The starting design is a nanobody that sits against a largely helical surface of its target, an antitoxin Xre/MbcA/ParS-like toxin-binding domain-containing protein.

Target: MNAAVLNSIARSIEEIERRGGLRGTDIANLTDVSKATVSRWRSGSAKPQPKNELVLADLVYVIKRLEDYYTDEEIRSWLYARHPQLNGERAVDLIHQERTLEVLKVLDRLDSEGYL

Starting nanobody: EVQLVESGGGVVQPGGSLRLSCAASGFEFILFRMAWYRQAAGIERELIASINAFGVAEYVDSVKGRFTISRDNSENTMYLQMNSLRAEDTGLYYCARILGPKNPTVYWGQGTLVTVSS

Predicted structure:
């Protein structure tokens, strides 16, 4: 197992929890695995499957984009809220479904409108 | 273009009430934190209340319990209900859009005057 990949996954989990206000249970639910599996990813004793690596990466990216606009508690609320801009869906559900591009379109509007 | 238009200011006696409105256009109102600031003569503009995109309100101590900020996202309108008004509440009240904690750019309205006098 590649040590650089293990460090990257552990770092991603840390960032998601610290910067996005999410817990290990949230990560487990988003990746459709147990809390024990997330703990093994964190320690490096297991590696996520490729689809879950993408979910973690997408989540980190979305959280970093939201930090310009929201506090960490607001980021968690945003991720779980149903948004008219997402046709009543939740960002967490779209990311889980590999539909992160729809979430990014909303973030692109925030960036554009914030600098008008 | 971003526009914030305040209304509802006026002259009121101490102990009275006023309701301010802020009509917003030119941006996706629902996505942004909104706020009310006030400016009394000889004093810098001060934040008095804010409401985030999810409806969570925060107040400075001097207005807490007397003022209520709210928003109607379907009407792109923010409100400030001001009760138990005091002479020190006199000032120009500004609607504001706040971008966020890392990028605190503020867009301002023109203000609406509130005068509390007997």
């Amino acid at each position: 197992m590649n040590a650089a990949v293990l460090n990257s996954i552990a770092r991603s989990i840390e960032e998601i929890e610290r910067r996005g206000g999410l817990r290990g249970t949230d990560i487990a639910n988003l990746t459709d695995v147990s809390k024990a599996t997330v703990s093994r990813w964190r320690s490096g004793s297991a590696k996520p499957q490729p689809k879950n690596e993408l979910v973690l990466a997408d989540l980190v990216y979305v959280i970093k984009r939201l930090e310009d606009y929201y506090t960490d508690e607001e980021i968690r609320s945003w991720l779980y809220a149903r948004h008219p801009q997402l046709n009543g869906e939740r960002a967490v559900d779209l990311i889980h479904q590999e539909r992160t591009l729809e979430v990014l379109k909303v973030l692109d509007r925030l960036d554009s409108e914030g600098y008008l | 273009e971003v526009q914030l238009v305040e209304s509802g200011g006026g002259v009121v006696q101490p102990g009275g009430s006023l309701r301010l409105s802020c009509a917003a256009s030119g941006f996706e109102f629902i996505l942004f934190r909104m706020a009310w600031y006030r400016q009394a003569a000889g004093i810098e503009r001060e934040l008095i209340a804010s409401i985030n995109a999810f409806g969570v309100a925060e107040y400075v101590d001097s207005v807490k319990g007397r003022f209520t900020i709210s928003r109607d996202n379907s009407e792109n309108t923010m409100y400030l209900q001001m009760n138990s008004l005091r002479a020190e509440d006199t000032g120009l009240y500004y609607c504001a859009r706040i971008l966020g904690p890392k990028n605190p750019t503020v867009y301002w309205g023109q203000g609406t005057l509130v005068t509390v006098s007997s």

Numbering is sequential along each chain, with no antibody scheme, and residues belong to the binder unless marked as the target's. CDR1 lies along the target's Val106 to Glu113, CDR2 covers its Glu74 to Trp78, and CDR3 reaches its Glu67 to Thr71. All structures and effects here come from computed predictions, not measurements. Each mutant is compared with the template, the best design so far.

## Arg97 to Tyr

Mutating Arg97 to Tyr lowers predicted affinity. In CDR3, the arginine hydrogen-bonds to the backbone of target Glu113, whereas the mutant cannot be placed reliably. A rigid ring may fit poorly where a flexible, positive side chain lay.

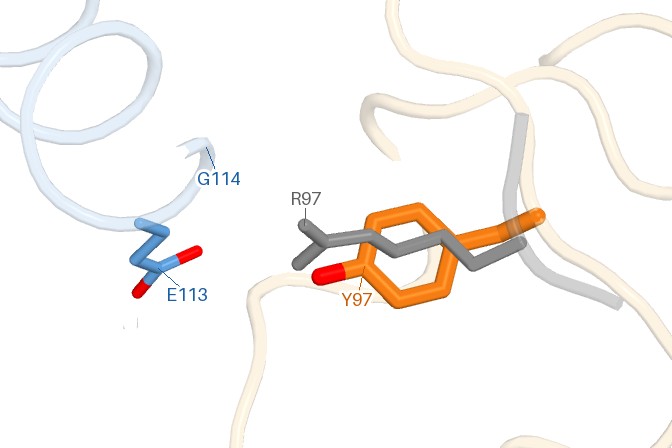
Arg97 to Tyr beside target Glu113 and Gly114, with the old side chain gray, the new one orange and target residues blue. These views use one predicted model apiece and draw its polar contacts as dashes; the text counts only contacts that most of the models share.

## Tyr107 to Met

In the modelled complex, Tyr107 to Met is roughly affinity-neutral and is not kept. This CDR3 position loses its hydrogen bond to the backbone of target Leu116, and Arg97 loses its bond to target Glu113. Neither bond appears essential in itself.

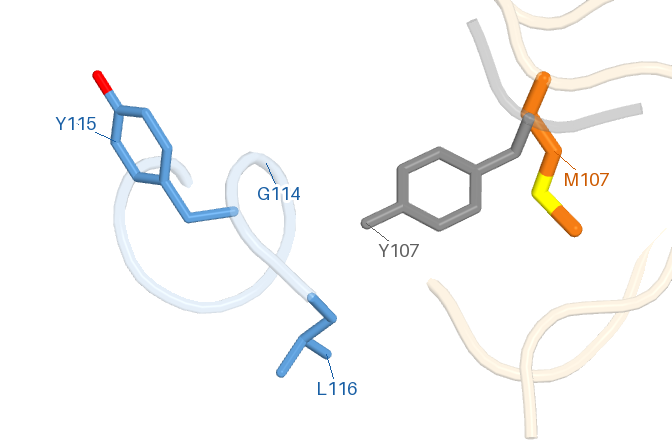
Tyr107 to Met near target Gly114, Tyr115 and Leu116.

## Lys102 to Phe

Lys102 to Phe is predicted to disfavor complex formation. Although close to the positive target Arg19, this CDR3 lysine rests against target Glu67 and Asp68, forming a salt bridge with the former. The mutant's pose is uncertain, but phenylalanine cannot supply that charge pairing.

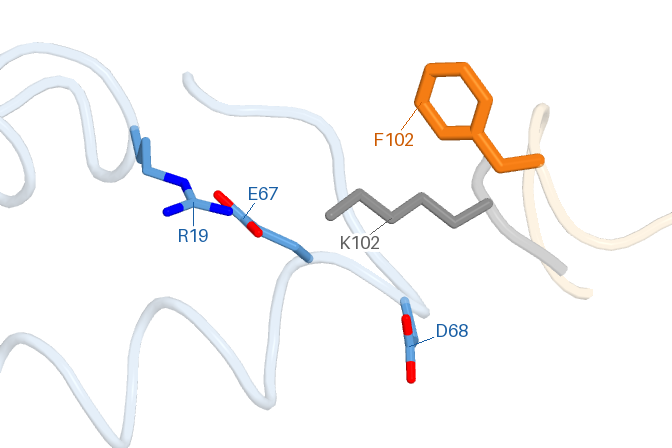
Lys102 to Phe, overlaid on the template's pose, with target Arg19, Glu67 and Asp68.

## Arg33 to Tyr

With Arg33 changed to Tyr, computed binding is weaker than the template's. The CDR1 arginine forms a salt bridge with target Glu74, and no dependable arrangement emerges for the tyrosine. Losing the positive charge is a plausible cause.

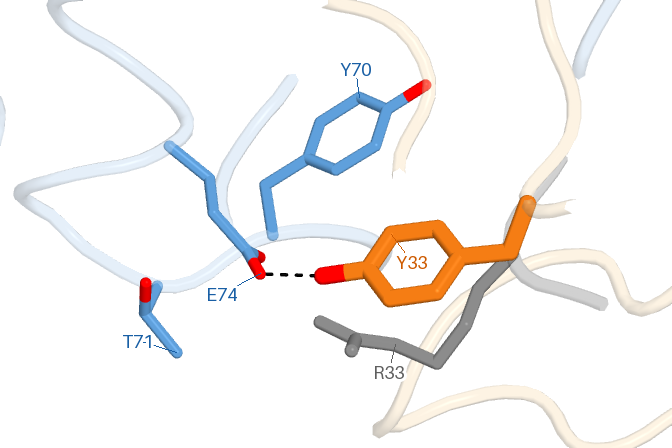
Arg33 to Tyr with target Tyr70, Thr71 and Glu74.

## Phe27 to His

Swapped into the template, Phe27 to His leaves predicted binding about the same. Phenylalanine in CDR1 only grazes target Glu113, while histidine packs against it. The closer contact brings no evident benefit, and Phe27 stays.

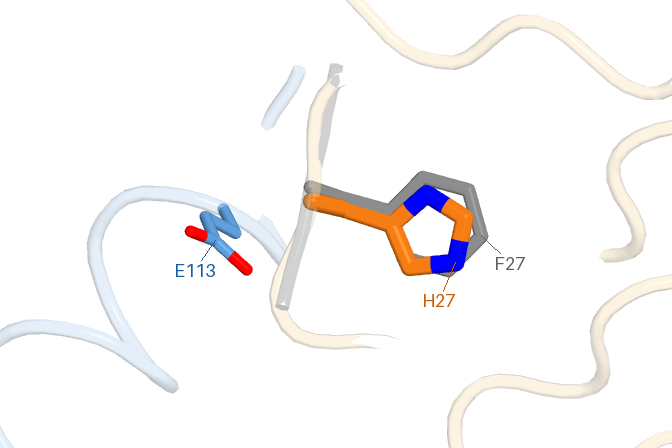
Phe27 to His beside target Glu113.

## Pro101 to Lys

On this prediction, Pro101 to Lys would weaken binding. The CDR3 proline nestles against target Tyr69, Tyr70 and Thr71, but the mutant finds no convincing fit. A long, charged side chain probably suits this partly aromatic patch less than a compact, nonpolar one.

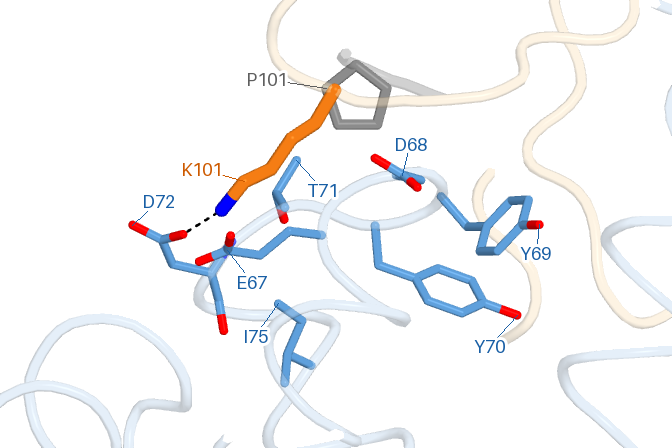
Pro101 to Lys with target Glu67 through Asp72 and Ile75.

## Asn52 to Asp

Asn52 to Asp brings a loss of predicted affinity. The CDR2 asparagine lies against target Glu74 and hydrogen-bonds to it. The mutant's contacts are unresolved, but aspartate lacks the amide donor and would presumably repel the glutamate.

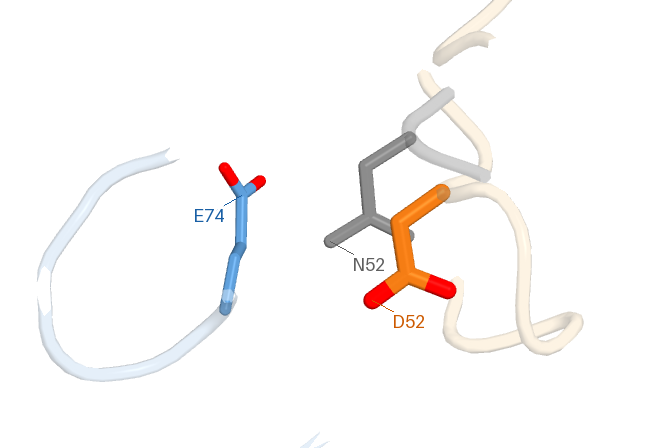
Asn52 to Asp beside target Glu74.

## Asn103 to Arg

For the modelled complex, Asn103 to Arg is an affinity-reducing mutation. This CDR3 asparagine merely brushes target Asp68 and Tyr115, and the mutant has no trustworthy placement. The contacts do not explain the loss.

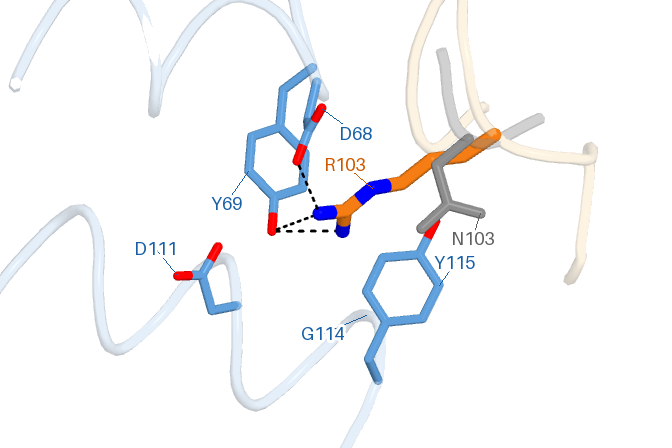
Asn103 to Arg with target Asp68, Tyr69, Asp111, Gly114 and Tyr115.

## Phe54 to Gly and Pro101 to Trp

Together, Phe54 to Gly and Pro101 to Trp are expected to disfavor binding. The mutant's pose is unclear. Glycine removes the CDR2 ring that covers target Glu74, Ser77 and Trp78, while tryptophan may crowd target Tyr69 to Thr71. Either could be responsible.

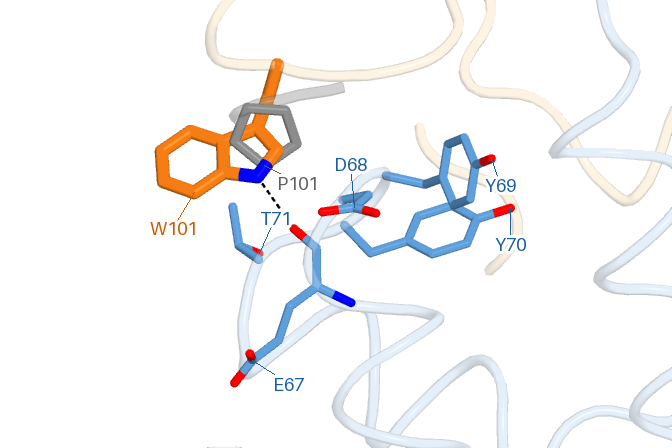
Pro101 to Trp with target Glu67 through Thr71.

## Ala53 to Tyr

With Ala53 changed to Tyr, predicted binding is stronger than the template's. Alanine in CDR2 scarcely reaches target Tyr70. Tyrosine packs against target Tyr70, Glu74 and Trp78 and hydrogen-bonds to the backbone of the latter two. Filling this space apparently outweighs Phe54's lost contact with target Trp78, and the mutant replaces the starting design as template.

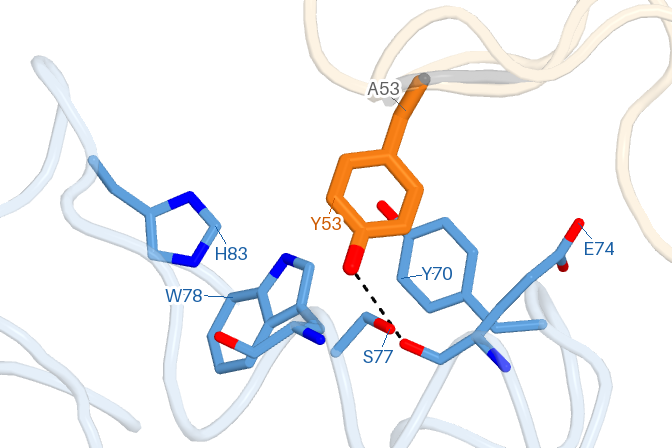
Ala53 to Tyr among target Tyr70, Glu74, Ser77, Trp78 and His83.

## Glu28 to Thr

Introduced into this template, Glu28 to Thr boosts computed binding. The CDR1 glutamate sits close to target Glu113, one negative charge beside another. Threonine keeps the backbone hydrogen bond to that residue, adds a side-chain bond and packs against target Arg109. Relief of repulsion probably contributes, and Thr28 is carried forward.

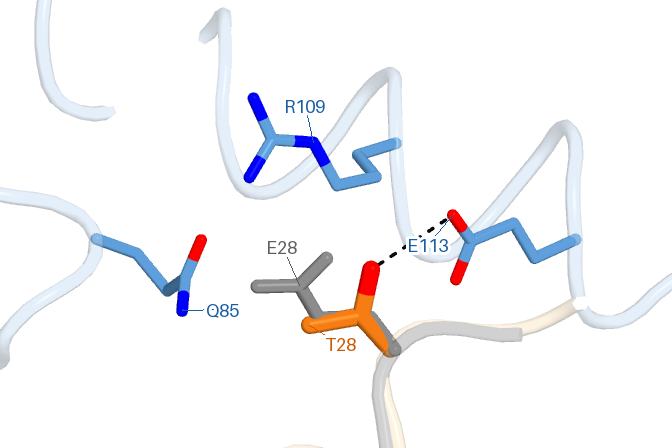
Glu28 to Thr with target Gln85, Arg109 and Glu113.

## Arg33 to Tyr and Pro101 to Asn

By prediction, Arg33 to Tyr with Pro101 to Asn would make binding far weaker. No reliable complex emerges. The pair removes the salt bridge to target Glu74 and puts a polar amide where proline met target Tyr69 and Tyr70. Tyr33 alone is unfavorable in the starting design, but the asparagine's share is unknown.

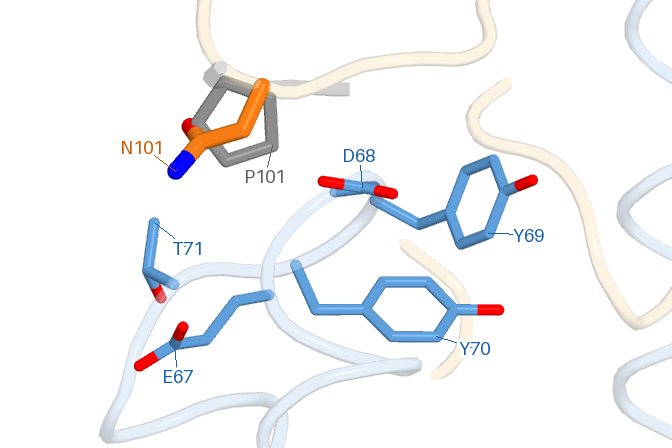
Pro101 to Asn with target Glu67 through Thr71.

## Ile30 to Tyr and Pro101 to Val

Ile30 to Tyr with Pro101 to Val yields a gain in predicted affinity. In this template, Ile30 only skims target Pro84 and Gln85; tyrosine lies against both and against target His83, to which it hydrogen-bonds. Valine, compact and nonpolar like proline, keeps contact with target Tyr70 and Thr71 but not Tyr69.

Nearby, Thr28 gains contact with target Gln85 and Leu99 with target Leu110, while some contacts to target Glu113 and Gly114 lapse. Neither mutation can be credited alone, and both enter the template.

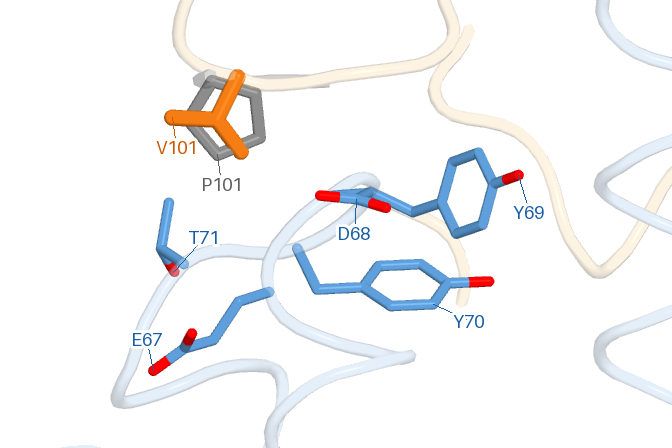
Pro101 to Val with target Glu67 through Thr71.

## Gly100 to Asn

In the computed complex, Gly100 to Asn reduces affinity. Both residues make only glancing contact with target Asp68 and Tyr69. Although Phe32 gains contact with target Gly114, Leu99 loses target Leu110 and Val101 loses target Thr71, suggesting that a side chain here disturbs CDR3.

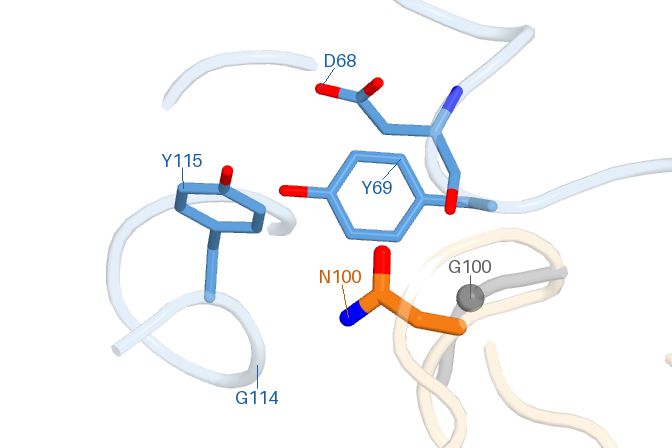
Gly100 to Asn near target Asp68, Tyr69, Gly114 and Tyr115.

## Tyr30 to Leu and Arg97 to Asn

Tyr30 to Leu with Arg97 to Asn is predicted to disfavor complex formation strongly. The mutant's position is poorly defined. Leucine cannot reproduce the tyrosine's hydrogen bond to target His83, and asparagine lacks the arginine's reach and charge near target Glu113. Their effects cannot be separated.

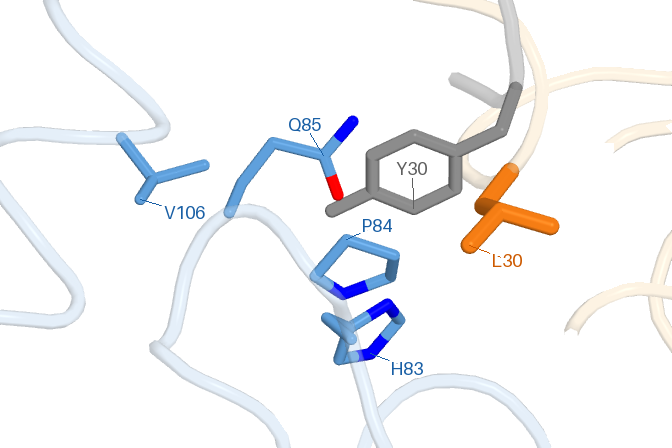
Tyr30 to Leu with target His83, Pro84, Gln85 and Val106.

## Thr28 to Asn and Leu31 to Lys

With Thr28 to Asn and Leu31 to Lys in place, modelled binding is far weaker than the template's. No credible pose remains. Lysine would bring a charge to where leucine meets the hydrophobic target Val106 and Leu110, and asparagine may upset the threonine's bonds to target Glu113. Either or both may matter.

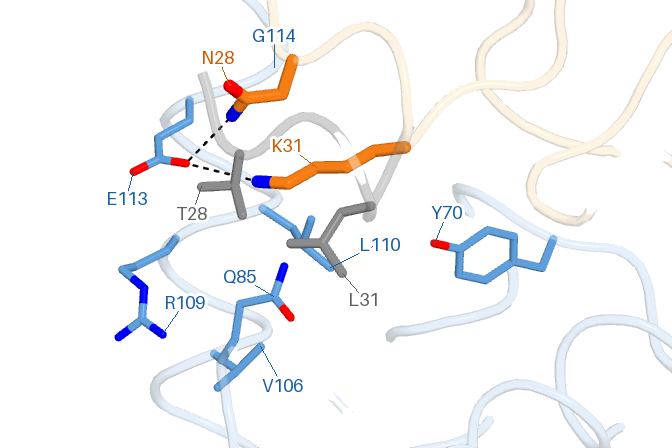
Leu31 to Lys and Thr28 to Asn with target Tyr70, Gln85, Val106, Arg109, Leu110 and Glu113.

## Asn103 to Ser

Placed in the template, Asn103 to Ser does not appreciably alter predicted binding. Neither residue holds a lasting contact with the target, consistent with an easy exchange of small polar groups. Asn103 stays.

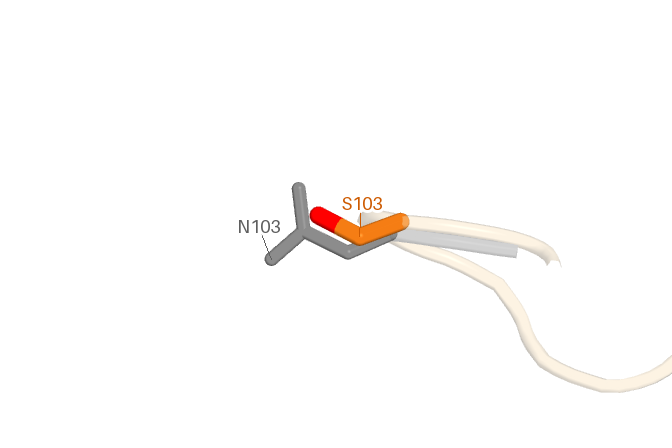
Asn103 to Ser, with no target residue close enough to draw.

## Gly100 to His

On this prediction, Gly100 to His would make binding weaker. Histidine packs against target Tyr69, which glycine hardly meets, and Val101 also gains contact there. Yet Leu99 again loses target Leu110, so preserving the loop's shape may matter more than adding contacts.

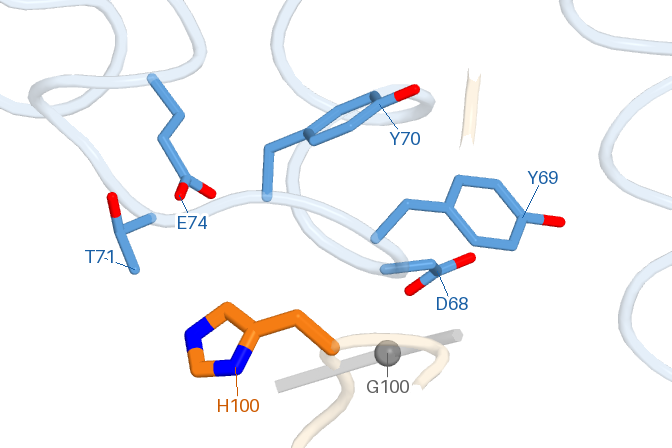
Gly100 to His with target Asp68 through Thr71 and Glu74.

## The final design

The best design carries Glu28 to Thr, Ile30 to Tyr, Ala53 to Tyr and Pro101 to Val. Its predicted binding is far better than the starting design's, and its interface is modelled with moderate confidence.

Final nanobody: EVQLVESGGGVVQPGGSLRLSCAASGFTFYLFRMAWYRQAAGIERELIASINYFGVAEYVDSVKGRFTISRDNSENTMYLQMNSLRAEDTGLYYCARILGVKNPTVYWGQGTLVTVSS

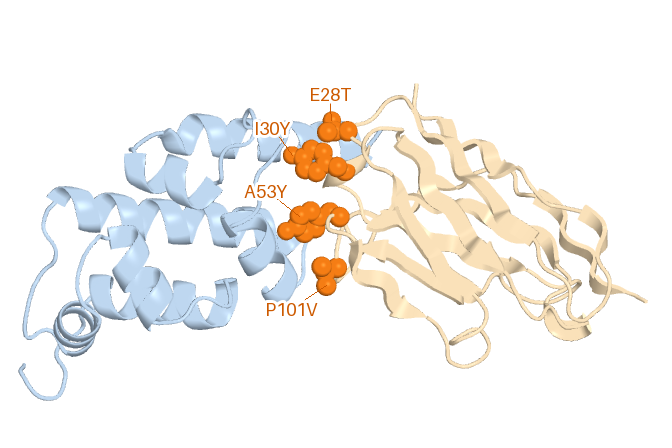
The final complex, with the target pale blue, the binder pale orange and side chains that differ from the start as orange spheres.

The predictions favor positive or neutral hydrogen-bonding partners for the target's acids: Arg33 and Asn52 at target Glu74, and Thr28 and Arg97 at target Glu113. They favor Tyr53 against target Tyr70 and Trp78. Tyr30 at the target's His83 loop and a compact, nonpolar Val101 are supported as a pair. Leu31, Phe32 and Leu99 supply hydrophobic packing around target Leu110, and Phe54 covers target Glu74 and Ser77.

The predictions also favor keeping Gly100 and Lys102, although neither is among the final design's main contacts. They argue against acidic side chains at 28 or 52, aromatic replacements for the basic residues at 33, 97 and 102, and long, positive side chains at 101 or 103.